A phenylalanine on one of the target's helices sits where two helices of the starting binder meet the surface, with charged side chains close by and a set of strands alongside. The target is an 8-oxo-dGTP diphosphatase from Bacillota, possibly one domain of it, and the binder is a 66-residue minibinder. All structures and effects on binding described here come from calculation rather than experiment.

Target: MLKYTLCFIKCGEKILLLNRERPGWMGSWNGVGGLIEEKEKPIESAIREIWEETAISVDELDFKGVVTWKNEKGLIEGMYVFIVEVAETYIFNSPIKTEEGILDWKEMNWIFNSKNTGIVSNIPKFLSHMLESNELYEYNCIYEGCILKDISINRIRDDFINKVKEIKNKCG

Starting binder: GIRMTKFERSVLEELVGEEELEELMEEHREELIANGEVDEDDEDNMLTDDQMNRFLDKIEEYLENQ

That phenylalanine is the target's F160. Substitutions are always in the binder, and the residues they contact belong to the target. Each candidate is compared with the baseline, the best design so far.

The first candidate combines E8Q and L56K. The binder's E8, in helix 1, forms a salt bridge with R157 and touches F160, while L56, in helix 3, rests on F160 and K163. The pair is predicted to be strongly deleterious, and no reliable binding arrangement emerges. Putting a charge beside F160 and K163 may be costly, but the two substitutions cannot be separated.

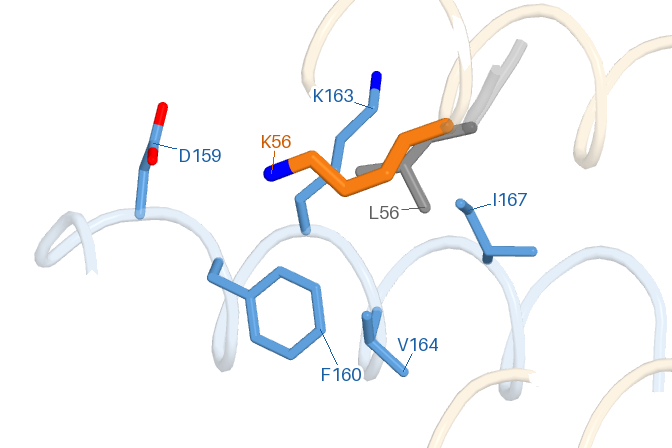
L56K near target F160, K163 and I167, with the old side chain gray, the new one orange and target residues blue. Dashes in these pictures mark polar contacts in a single prediction; some don't hold up in repeat predictions, and the text doesn't count them.

Next come L47I and E60K. The binder's loop residue L47 hydrogen-bonds to R157 through its backbone, and E60 touches I167 and pairs with K170. The predicted effect is neutral, so the baseline stays. I47 keeps the backbone bond, as expected for a contact that needs no particular side chain. K60 still touches I167 but faces K170 with a like charge, and the binder's E64 loses its bridge to that lysine, suggesting these ion pairs contribute little.

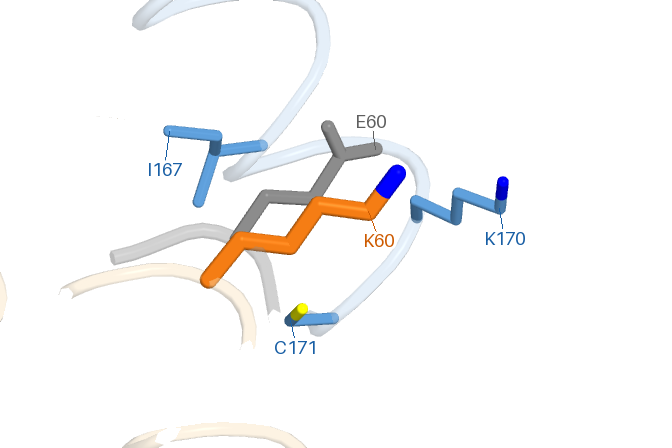
E60K with target I167, K170 and C171.

E8L replaces the glutamate that bridges to R157, and L63V shortens a leucine lying against C171. This candidate ranks level with the baseline and is not kept. L8 contacts F160 and I161, and V63 reaches both I167 and C171. Nonpolar packing may compensate for the missing salt bridge.

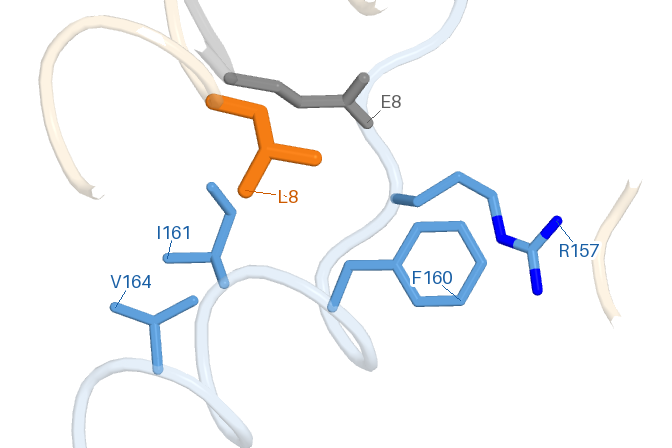
E8L with target R157, F160, I161 and V164.

F7K and L15W both alter helix 1. The binder's F7 nestles among L2, V66, Y80, E138 and I156, with a backbone hydrogen bond to E138, and L15 leans on K168. The candidate scores far below the baseline, with no dependable placement on the target. Burying lysine in a largely nonpolar pocket is a plausible cause, though the bulky tryptophan may contribute.

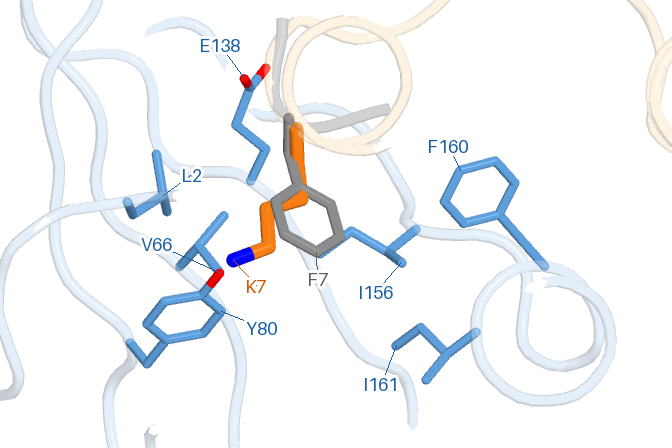
F7K laid onto the baseline pose, with target L2, V66, Y80, E138 and I156.

In the following candidate, E14F replaces a residue that touches M1 and hydrogen-bonds to its backbone, and D57N neutralizes a partner of K163. It ranks worse. F14 still touches M1 but cannot make the hydrogen bond, and N57 only grazes K163. The binder's D49 also loses its bridge to R155, so several lost polar contacts may add up.

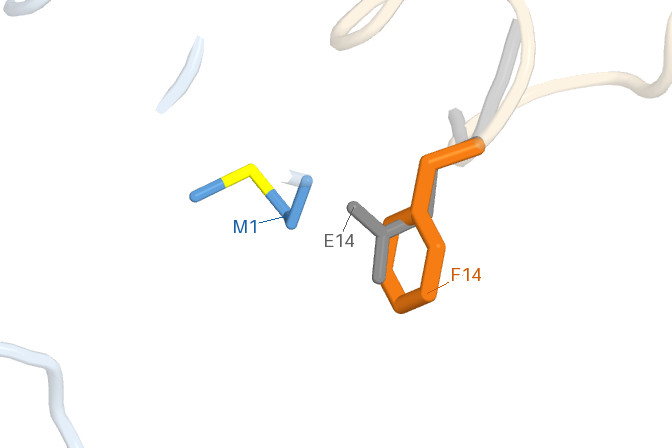
E14F beside target M1.

R9Q changes a binder residue with no lasting target contact, and E14D shortens the side chain bonded to M1. Together they are predicted to be beneficial, and both enter the baseline. Q9 now lies against I76, while D14 keeps the hydrogen bond without packing on M1. The added contact could explain the gain, as could removing a positive charge near a lysine-rich surface.

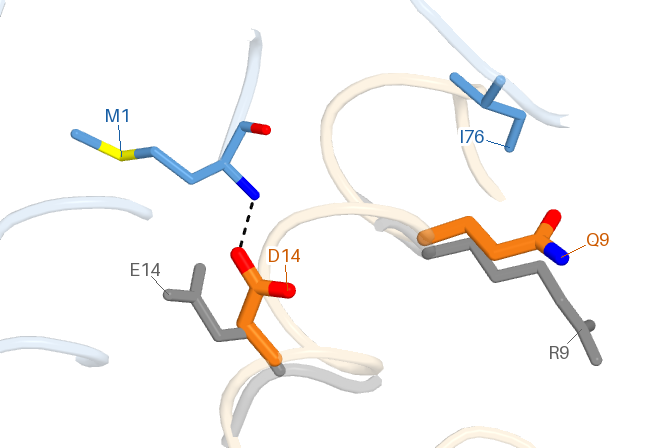
E14D and R9Q with target M1 and I76.

Two nonpolar exchanges follow: V11I, where the binder touches F160 and V164, and M52V, where it touches R157 and F160. The prediction is neutral, and neither is retained. Both new residues keep the same partners, so this patch seems to tolerate some variation in hydrophobic shape.

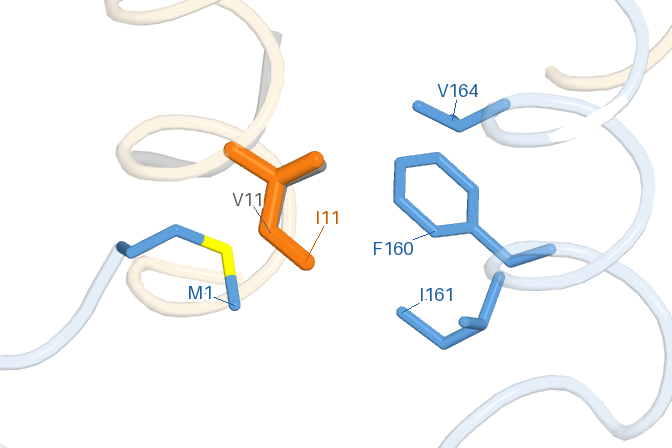
V11I with target M1, F160, I161 and V164.

F7R is paired with M46L. In the current baseline, the binder's F7 contacts L2, V66, Y80, E138 and I161, whereas M46 only brushes N154 and R157. This candidate scores below the baseline. R7 keeps V66, I161 and the backbone bond to E138 but gives up L2 and Y80, and L46 settles against N154. Arginine's aliphatic stem probably makes an incomplete substitute for the ring.

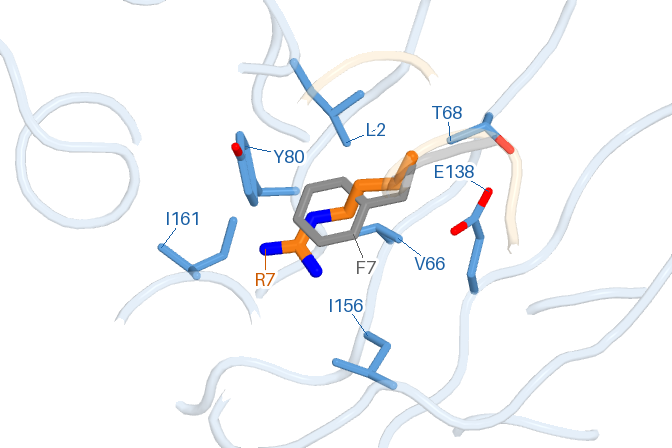
F7R with target L2, V66, Y80, E138 and I161.

T5Y enlarges a binder loop residue lying against E138 and N154, and E8Q again removes the charge facing R157. The result ranks much worse, and the complex cannot be modelled with confidence. Tyrosine may crowd the approach to the strands. E8Q has now appeared in two such candidates, which casts suspicion on it, but never by itself.

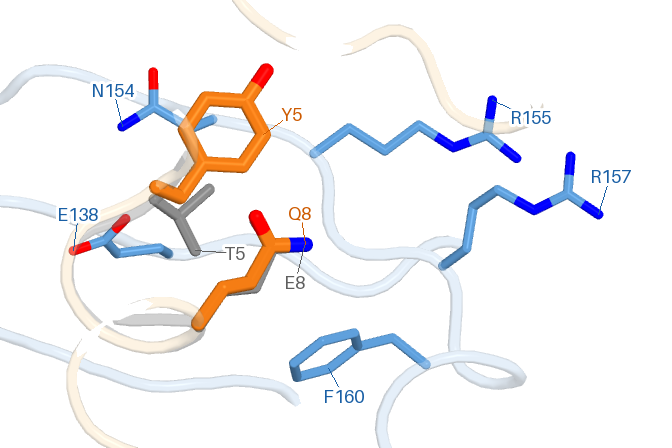
T5Y and E8Q with target E138, N154, R157 and F160.

E8D keeps the charge facing R157 on a shorter side chain, while L63F puts a ring where leucine meets C171. A large deleterious effect is predicted. D8 touches F160 but forms no salt bridge, the binder's L47 loses its backbone bond to R157, and F63 stays on C171. Since leucine was tolerated at position 8, the lost bridge alone is an unlikely explanation. Aspartate may offer too little nonpolar surface or destabilize the helix, and F63 may share the blame.

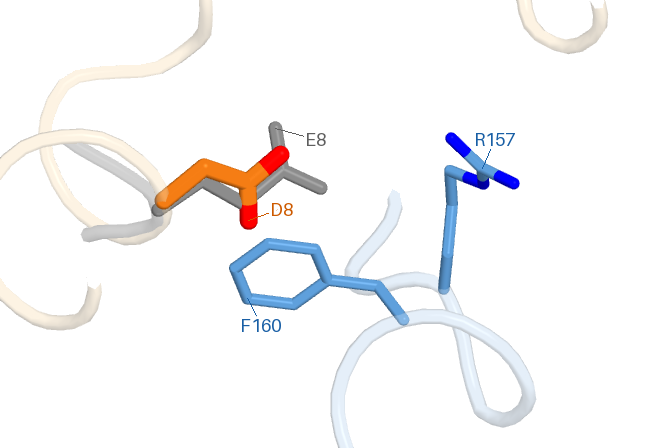
E8D with target R157 and F160.

M46S shrinks the residue skimming N154 and R157, and E64P replaces a partner of K170 near the end of helix 3. The candidate ranks worse. S46 makes no persistent contact and P64 hardly reaches C171, although the binder's Q66 picks up K170 and C171. Proline may distort the helix end, or the binder's fold may miss the methionine.

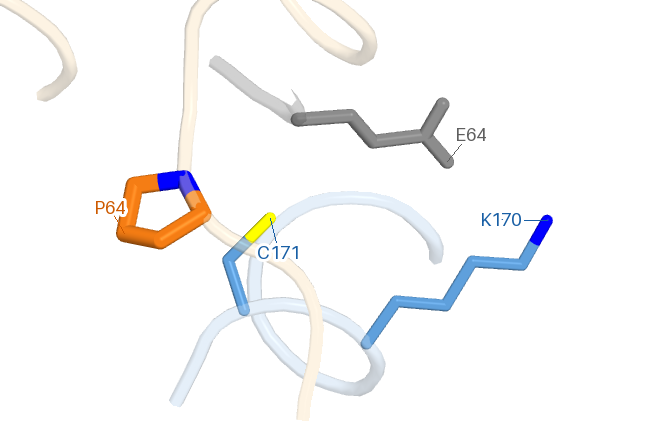
E64P with target K170 and C171.

L15R and E60R introduce two arginines, one for the leucine on K168 and one for the glutamate on I167 and K170. The pair is predicted to be deleterious. R15 hydrogen-bonds to N169 and the backbone of V164 and I167, while R60 keeps only I167, and the binder's L63 leaves C171. The new bonds may not repay the extra positive charge near the target's lysines, even though lysine at position 60 was tolerated earlier.

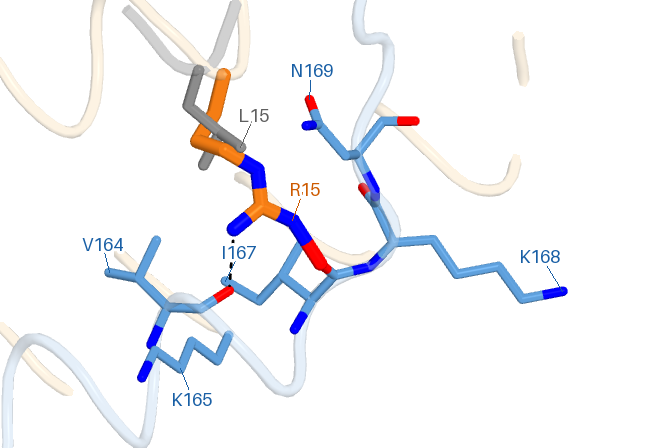
L15R with target V164, I167, K168 and N169.

D14E restores the original glutamate at the hydrogen bond to M1, and L15Y enlarges the residue on K168. This combination scores below the baseline. E14 regains its packing on M1, and Y15 touches V164 as well as K168. The added contacts do not explain the decline, which may partly reflect undoing E14D.

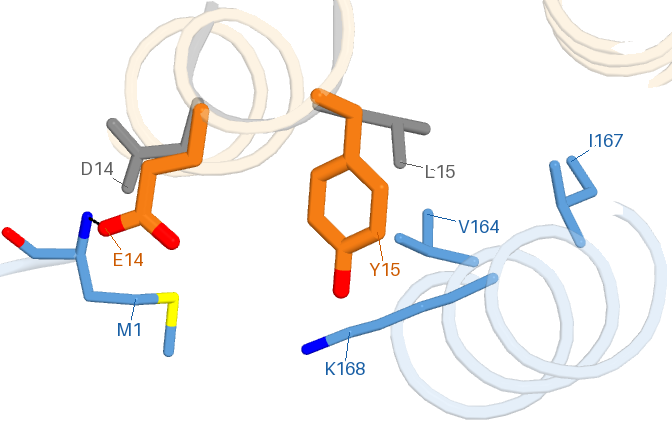
L15Y and D14E with target M1, V164, I167 and K168.

K6R changes a binder residue that touches T68, I76 and E138, and L12V trims one on F160. The candidate ranks worse. R6 keeps the backbone bond to E138 and hydrogen-bonds to N140, but brings its charge close to K70. V12 still reaches F160. Repulsion from K70 is one possible reason, and valine's poorer fit in a helix is another.

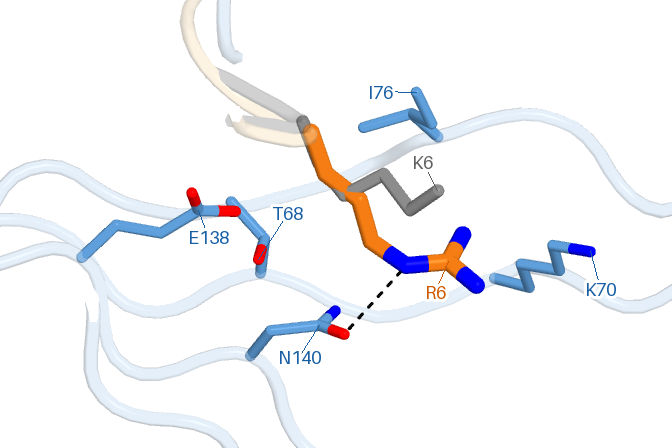
K6R with target T68, K70, I76, E138 and N140.

F7N puts a small amide in place of the ring among V66, Y80 and I161, and D49W removes the binder's salt bridges to R155 and R157. The predicted effect is severely deleterious, and no credible pose is found. An underfilled pocket and the loss of the ion pairs could each be responsible.

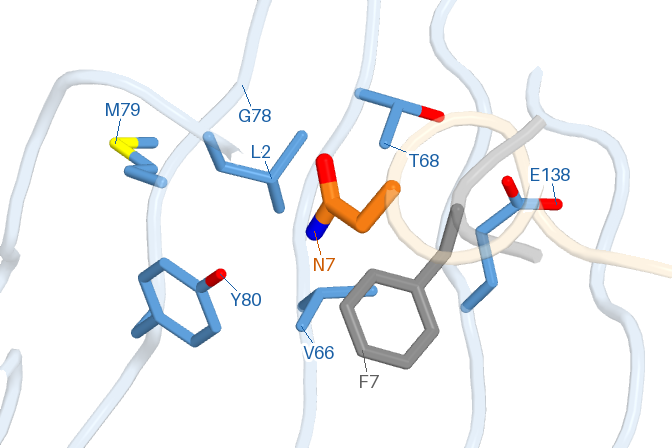
F7N laid onto the baseline pose, with target L2, V66, T68, Y80 and E138.

V11M lengthens the side chain on F160 and V164, and E13Q neutralizes a binder residue with no stable contact. The candidate scores above the baseline and replaces it. M11 keeps both partners, and Q13 just brushes I76. The binder's D14 trades M1 for a salt bridge with K168, and L15 gains I167. Flexible methionine may let helix 1 seat more comfortably, though its effect is not isolated.

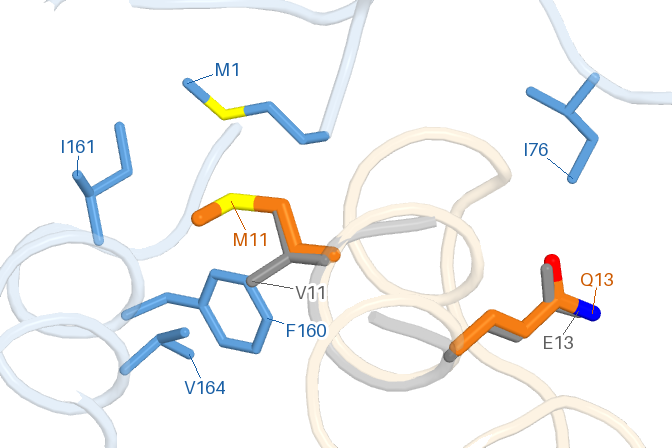
V11M and E13Q with target M1, I76, F160, I161 and V164.

K6L replaces a lysine that now touches I76 and bonds to E138 through its backbone, while R29E reverses a charge in helix 2, off the interface. The pair ranks better and becomes the baseline. L6 keeps the backbone bond and spreads across T68, W69, K70, I76 and N140, although the binder's F7 loses L2 and Y80. E29 makes no regular contact. Leucine probably suits the strand surface by packing without repelling K70, but a more negative binder could also help.

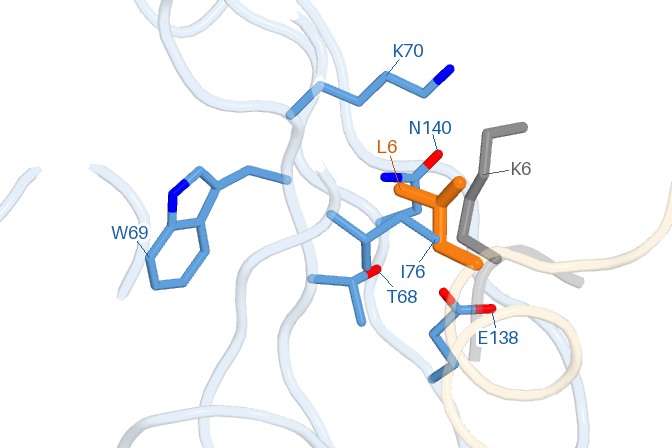
K6L with target T68, W69, K70, I76, E138 and N140.

L6Q makes that leucine polar, and F7M removes the ring now lying against V66, E138, I156 and I161. The predicted effect is deleterious. Both backbone bonds to E138 survive, but Q6 loses W69 and K70, M7 no longer packs against E138, and the binder's D14 loses K168. Thinner packing on the strands is a likely cause.

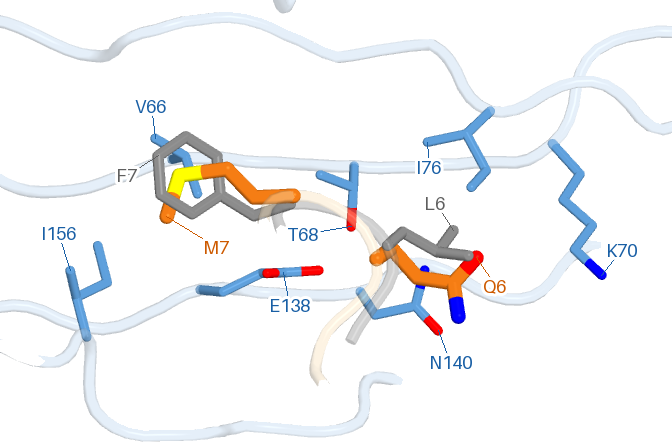
F7M and L6Q with target V66, T68, K70, I76, E138, N140 and I156.

The best design overall carries K6L, R9Q, V11M, E13Q, E14D and R29E. It ranks far better than the start, with a confidently predicted interface.

Final binder: GIRMTLFEQSMLQDLVGEEELEELMEEHEEELIANGEVDEDDEDNMLTDDQMNRFLDKIEEYLENQ

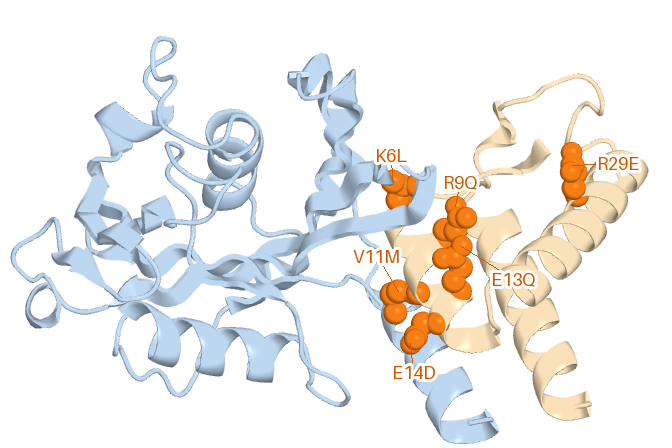
The final complex, with the target pale blue, the binder pale orange and side chains that differ from the start as orange spheres.

Because substitutions come in pairs, preferences at single positions remain inferences. On the target's strands, the predictions favor leucine at binder position 6 and phenylalanine at 7, both anchored to E138 by backbone hydrogen bonds, with glutamine at 9 against I76. Along the target's helix, they favor nonpolar side chains at 11, 12, 52 and 56 around F160, and modestly sized aliphatic ones at 15 and 63 toward I167 and C171. Position 8 accepts glutamate or leucine.

Acidic binder residues at 14, 49, 60 and 64 complement the target's K168, R157, K163 and K170, although the bridges to K170 appear dispensable. The predictions argue against replacing F7, placing glutamine or aspartate at 8, enlarging L15, and putting a positive charge at binder position 6, beside the target's K70.